# Design review: a minibinder against RuvC

The target is the bacterial crossover junction endodeoxyribonuclease RuvC: MRTGYGIVDVRGNAVAPVAWGVIRTERDGSFPDRLHTIHRELSELILLHRPTEAAVEKVFLAKNASSALKLGQARGAAIVACRAHGLAVHEYSAREIKSAATGYGAAPKEQVAGMVARLLGIREPVPEDASDALAMAFCRAVTRDLG

The starting design is a 90-residue minibinder: PIVIIALGFSYNPNGASASDADDVLRRHPAITARERERERERERPTPEPYRELIRKTLREQREFHEELVREDPNGPAARGLARVRALEAQ

Backbone model:
Amino acid sequence: MRTGYGIVDVRGNAVAPVAWGVIRTERDGSFPDRLHTIHRELSELILLHRPTEAAVEKVFLAKNASSALKLGQARGAAIVACRAHGLAVHEYSAREIKSAATGYGAAPKEQVAGMVARLLGIREPVPEDASDALAMAFCRAVTRDLG
Amino acid sequence: PIVIIALGFSYNPNGASASDADDVLRRHPAITARERERERERERPTPEPYRELIRKTLREQREFHEELVREDPNGPAARGLARVRALEAQ
Repeated sequence: MRTGYGIVDVRGNAVAPVAWGVIRTERDGSFPDRLHTIHRELSELILLHRPTEAAVEKVFLAKNASSALKLGQARGAAIVACRAHGLAVHEYSAREIKSAATGYGAAPKEQVAGMVARLLGIREPVPEDASDALAMAFCRAVTRDLG
Repeated sequence: PIVIIALGFSYNPNGASASDADDVLRRHPAITARERERERERERPTPEPYRELIRKTLREQREFHEELVREDPNGPAARGLARVRALEAQ
């Protein structure tokens, strides 16, 4: 189970990357321990980087029902960590995220990942989960002024 | 200053049975409700300020690909440039 994160700084129309990565729990023991790892590591990222807002995907595609339930639990642990630190949590659809990055809501994920990296000025390879999170952070950054 | 943290989740269990889980997934009310929600969102028109941002984004991507093509005219960026221009025309 992996939780991708992307953190950006927004100043006027400029969006810059602060940090990005993946919380990995494959080495943890029980599933409750994995949820605790997500909550703990996310809390550490919040304390280190002091975000003012959080963004999560509204709906996510899972391969099967067991995965959907476990992704929902992981999402819940992450939301609780954000709310415990006072962050408003904003939700975005996959279509909104793709539209913000590429101008096309049905764009392939590879095109989205490439565009986000270039718009943020990231030259090194970005893991897929982190790239998806950065795309979402970018989406929040550019849509937050839409009344 | 505004600092945003965004979070995505993926699950890849080793040895998961896809056939039985696919049947449960197709019939589960929460999964079906999520699929209907995605369809409604895909059908919504893009708000005008969002469309202007999208145009800016595509122009920036076009300019980037144009720079790459100038550096390597026979490289893969030429196909990328064609794709971006096609999207701008939509």

At the core of the site, binder residues 2 to 10 form a strand that hydrogen-bonds, backbone to backbone, with target R2 to V10 on one side and T52 to A55 on the other. The binder's second helix lies against a largely nonpolar surface that includes target M115, L119 and V142.

All structures and changes in binding described here are computed, not measured. Each round applies one or more swaps to the current lead, the best binder so far.

## The loop after the strand and the second helix

Round 1 tries A21R + L25D in the loop after the binder's strand, where neither original residue holds a contact with the target. Predicted binding is about the same, and the start remains the current lead. Neither new charge finds a lasting partner, which probably explains the indifference.

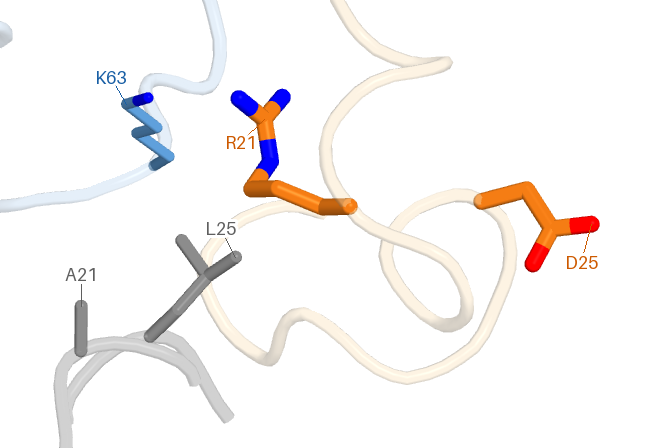
A21R + L25D near target K63, with the old binder overlaid on the new pose, old side chains in gray, new ones in orange and target residues in blue. Dashes in these pictures mark polar contacts in a single prediction; a bond that most other predictions lack is treated as absent in the text.

Round 2 makes P49D in the second helix, replacing a proline that only grazes target L146. The variant is expected to be neither stronger nor weaker and is set aside. The binder shifts, but the aspartate has no stable contact to contribute.

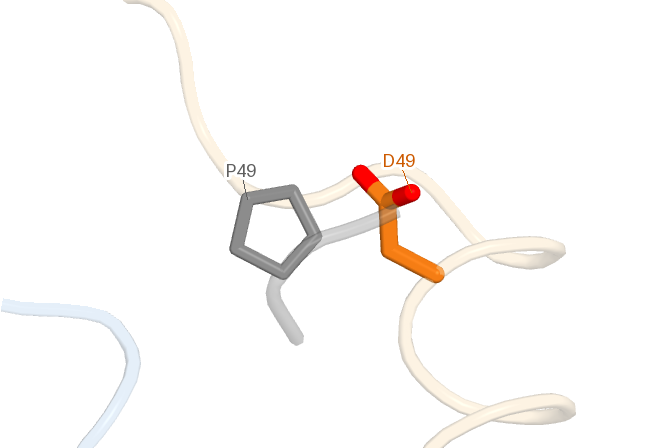
P49D, with the old binder overlaid on the new pose and no target residue near enough to draw.

Round 3 tests I54Y, farther along that helix, where the isoleucine has no consistent partner. Predicted binding holds level, so the isoleucine stays. The tyrosine does reach target T102, G103 and M115, suggesting that added contact alone is not enough.

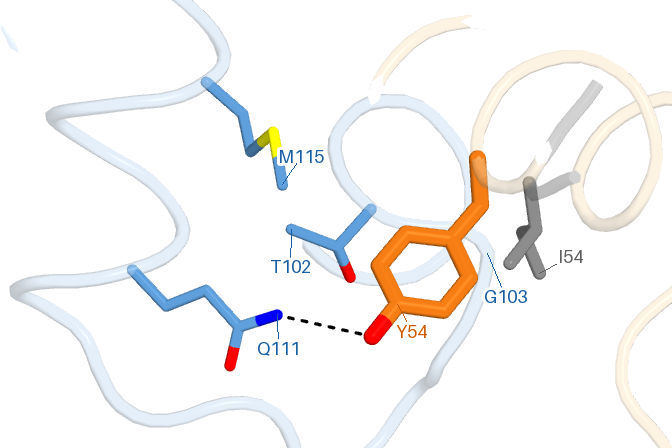
I54Y with target T102, G103, Q111 and M115, the old binder overlaid on the new pose.

## The strand's tip and the helical face

Round 4 applies P1S at the binder's N-terminus, where proline brushes target D9 and T52. This design is predicted to bind more tightly and becomes the current lead. Serine hydrogen-bonds to target D9 and rests against R11. A small polar residue plausibly suits these charged neighbors, although the binder also moves and its V3 loses hydrogen bonds to target T52 and E53.

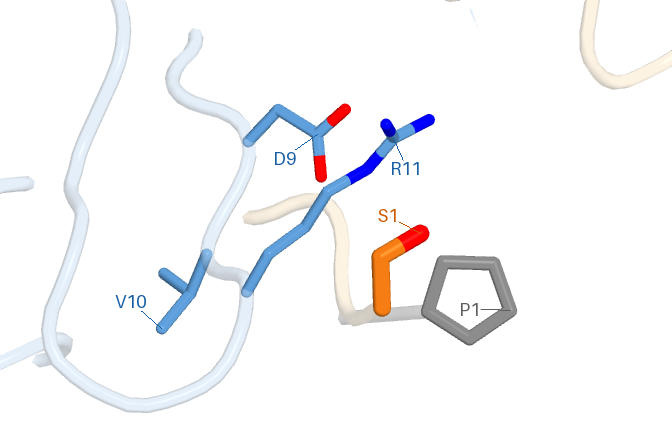
P1S beside target D9, V10 and R11.

Round 5 combines R26G + E60T, in the loop and second helix respectively. In the current lead, neither old residue keeps hold of the target. The result is expected to be a far stronger binder, and both swaps carry forward. The threonine lies against target R118 and L119, while the glycine stays free. As the binder repositions, its V3 recovers the lost hydrogen bonds and its P49 meets target G12. A shorter, uncharged side chain may let the helix settle better, but the two swaps' effects cannot be separated.

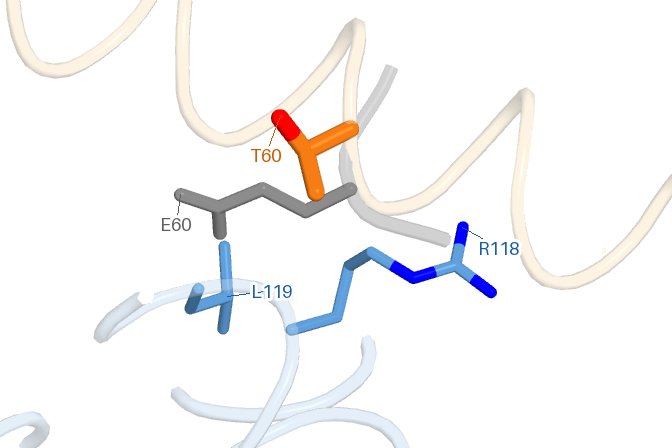
E60T with target R118 and L119, the old binder overlaid on the new pose.

Round 6 introduces R79F in the third helix, where arginine leans on target Y104. Expected binding is essentially unchanged, and the swap is dropped. Phenylalanine meets the same tyrosine, whose ring apparently accepts either side chain.

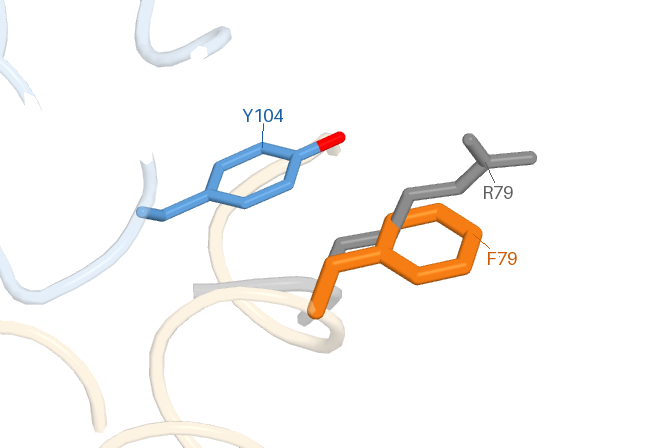
R79F beside target Y104.

Round 7 uses E52D to shorten a second-helix side chain that touches target N13. The variant is predicted to bind about as tightly as the current lead, which stands. Aspartate keeps that contact and adds a hydrogen bond to it, perhaps merely replacing one with water.

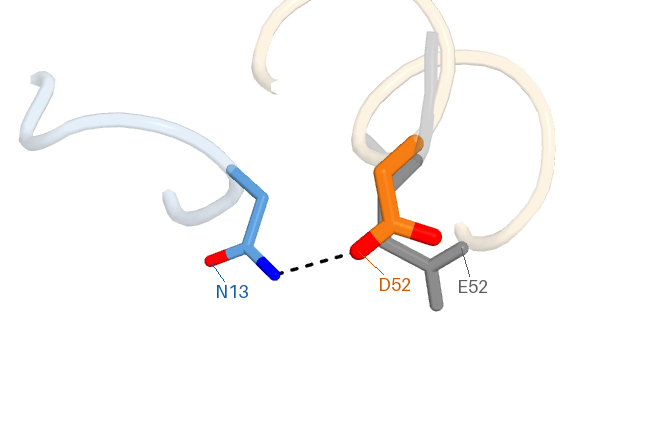
E52D beside target N13.

Round 8 pairs R27W + F64K. The loop arginine has no regular partner, while the second-helix phenylalanine covers target G114, M115 and R118. The pair is predicted to bind far more weakly and is discarded. Neither new residue engages the target, the binder shifts, and its V3 and I4 lose contacts. The likely cause is trading an aromatic ring for a positive charge near target R118, though the tryptophan may contribute.

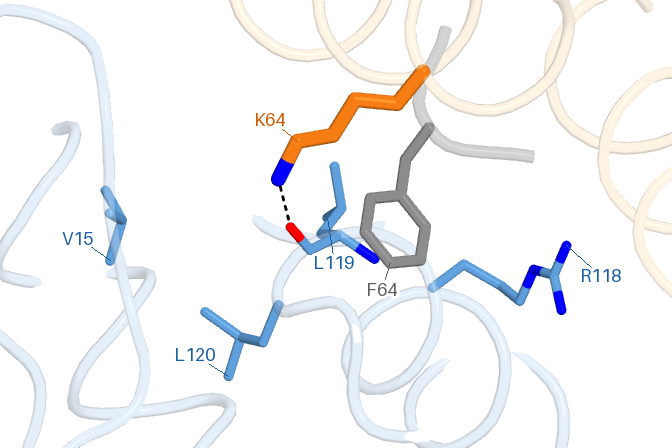
F64K with target V15, R118, L119 and L120, the old binder overlaid on the new pose.

## The target's 11 to 15 turn and the paired strands

Round 9 returns to P49D, with the proline now sitting against target G12 and N13. The design is expected to be a stronger binder and takes over as the current lead. Aspartate keeps both neighbors, and in the adjusted pose binder E39 forms a salt bridge with target R11, binder P45 meets target V10, and binder K56 hydrogen-bonds to target N13. The contrast with round 2 suggests that this swap helps once position 49 lies against the turn.

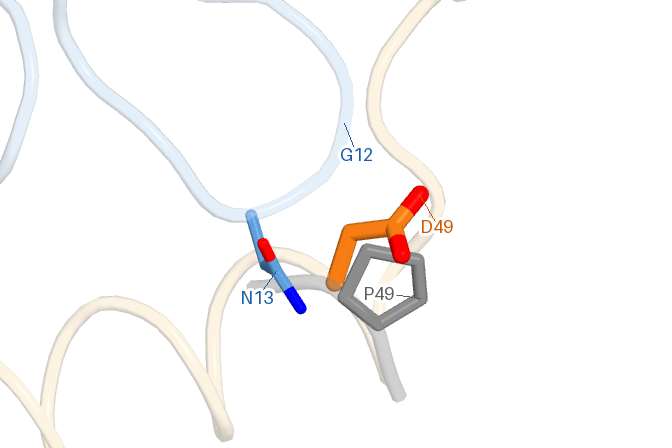
P49D beside target G12 and N13.

Round 10 places I5T in the strand, where isoleucine nestles among target I7, P51 and A54. The variant is predicted to bind more weakly and is not kept. Threonine retains those neighbors and the backbone pairing, but binder I4 loses target V8, even as the second helix gains contacts. A smaller side chain bearing a hydroxyl probably suits this nonpolar pocket less well.

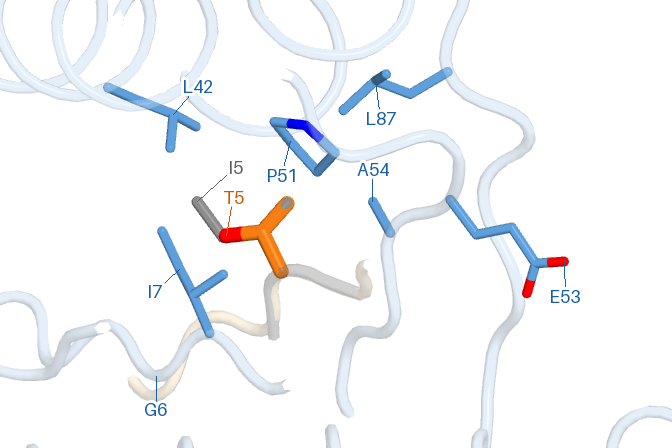
I5T among target residues including I7, L42, P51 and A54.

Round 11 brings L25T + E43N. The loop leucine skims target Y5; the first-helix glutamate has a salt bridge to target R11 and a backbone hydrogen bond to G12. This design is predicted to bind more tightly, and both swaps join the current lead. Asparagine keeps the backbone bond and lies along target R11, while threonine has no settled contact. Binder R36 and R40 now reach target R50, and binder R40 bonds to the backbone of target H49, though binder V3 loses a bond to target T52. Better seating of the first helix may outweigh the losses, but neither swap can be credited alone.

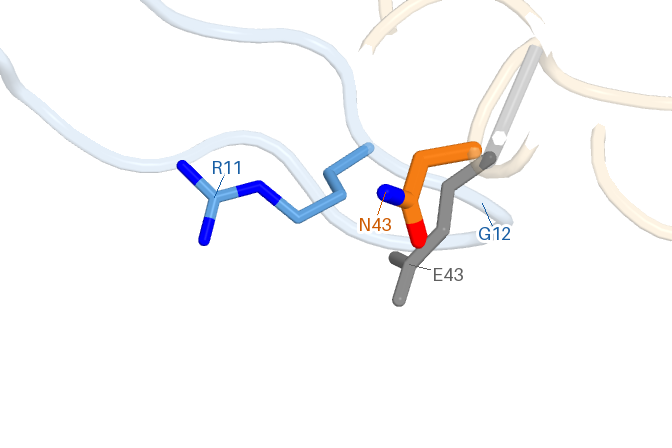
E43N beside target R11 and G12.

Round 12 tries L53N on a second-helix leucine that touches target N13, A14, V15 and V142. Predicted binding hardly moves, so leucine is retained. Asparagine stays against target N13 and hydrogen-bonds to the backbone of A14, possibly offsetting the nonpolar contacts lost here and elsewhere.

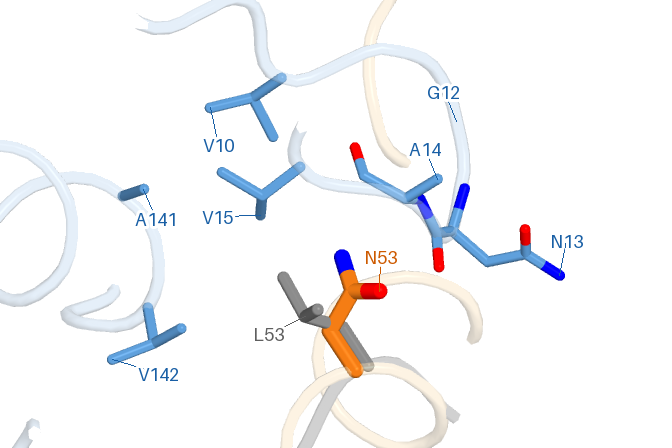
L53N among target residues including N13, A14, V15 and V142.

Round 13 changes adjacent strand residues with I4F + I5R. Binder I4 faces target V8, A137, R140 and A141, binder I5 fills the pocket at target I7, P51 and A54, and both pair with the target's backbone. The variant is expected to be a far weaker binder and is rejected. The strand is displaced: phenylalanine now lies by target T3 and A78, arginine forms salt bridges with target E57 and D132 near the like-charged K109, and binder S1 loses its partners. Extra bulk, charge or both probably prevent the original fit.

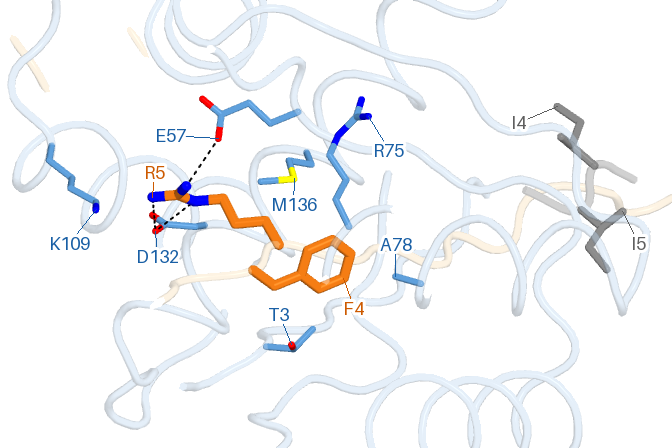
I4F + I5R with target T3, E57, A78, K109 and D132, the old binder overlaid on the new pose.

Round 14 tests L7P + N43D. The strand leucine contacts target Y5, L42 and V56 and pairs with the backbone of A55; the asparagine sits at target R11 and G12. The design is predicted to bind more weakly, and neither swap is kept. Proline touches target L42, V56 and A78 but loses Y5 and the backbone pairing. Aspartate preserves its predecessor's contacts, although binder R36 leaves target R50. Proline's lack of an amide hydrogen is a plausible cause, but it is not tested alone.

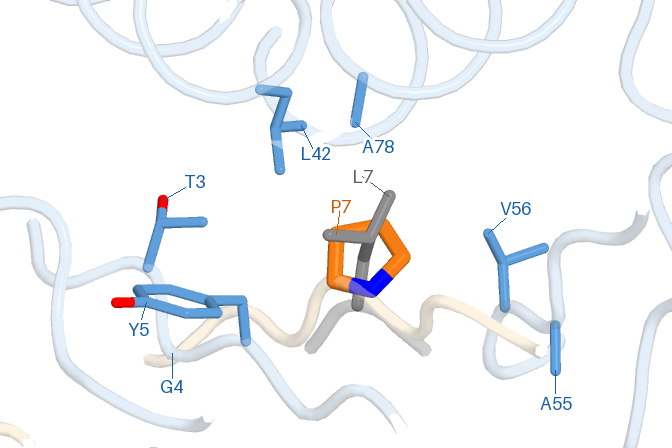
L7P among target residues including Y5, L42, A55, V56 and A78.

## The flanking loop and the third helix

Round 15 tries A21R by itself, with the loop alanine now just reaching target W20 and G21. Expected binding is similar, and the current lead stands. Arginine makes only glancing contact with target V22, while binder R79 gains a hydrogen bond to target Y104. As in round 1, position 21 seems peripheral.

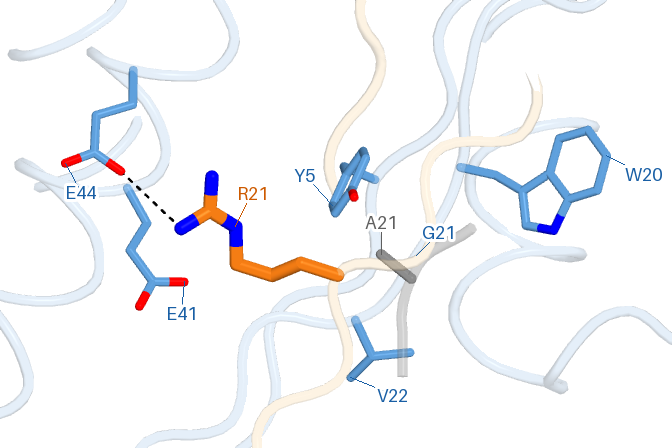
A21R near target residues including W20, G21 and V22.

Round 16 makes G80F in the third helix, where glycine lightly touches target Y104. The variant is predicted to bind far more weakly and is dropped. Phenylalanine presses against that tyrosine, but binder Y50, H65 and P76 lose their packing with target V142, M115 and P108, respectively. The ring may act as a wedge where glycine allows a close approach.

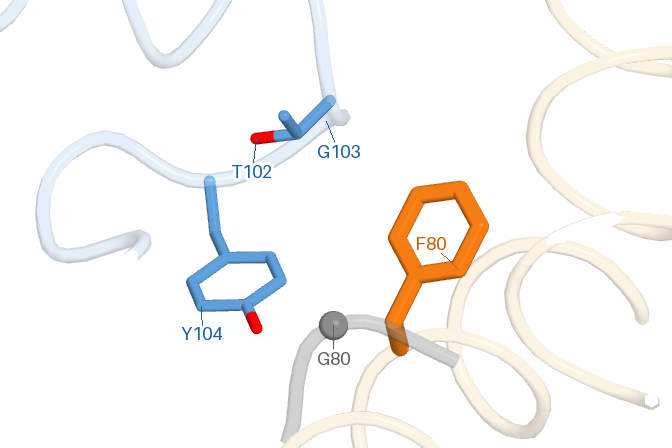
G80F beside target T102, G103 and Y104.

## The whole interface

The best design comes from round 11 and carries P1S + L25T + R26G + E43N + P49D + E60T. Its interface is modelled with confidence, and it is predicted to bind far more tightly than the start.

Its sequence is: SIVIIALGFSYNPNGASASDADDVTGRHPAITARERERERERNRPTPEDYRELIRKTLRTQREFHEELVREDPNGPAARGLARVRALEAQ

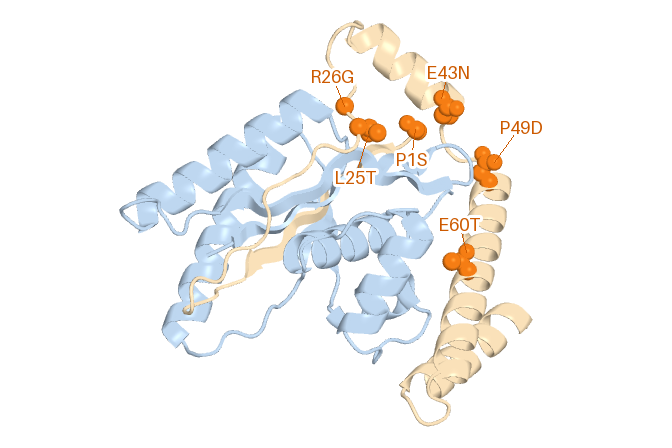
The final complex, with the target in pale blue, the binder in pale orange and side chains that differ from the start as orange spheres.

The predictions favor a binder strand with intact backbone pairing and nonpolar side chains such as I4, I5 and L7, with the cleanest evidence at position 5. They also favor a small hydrogen-bonding residue at binder position 1 and aspartate at 49 once it meets the target's turn. Aromatic F64 and uncharged T60 and N43 appear to suit the binder's helices, though each is judged only through paired swaps. Binder positions 21, 52, 53, 54 and 79 tolerate the alternatives tried. The predictions argue against polarity at binder position 5 and bulk at 80 and, less certainly, against a large ring at 4, proline at 7 and positive charge at 64.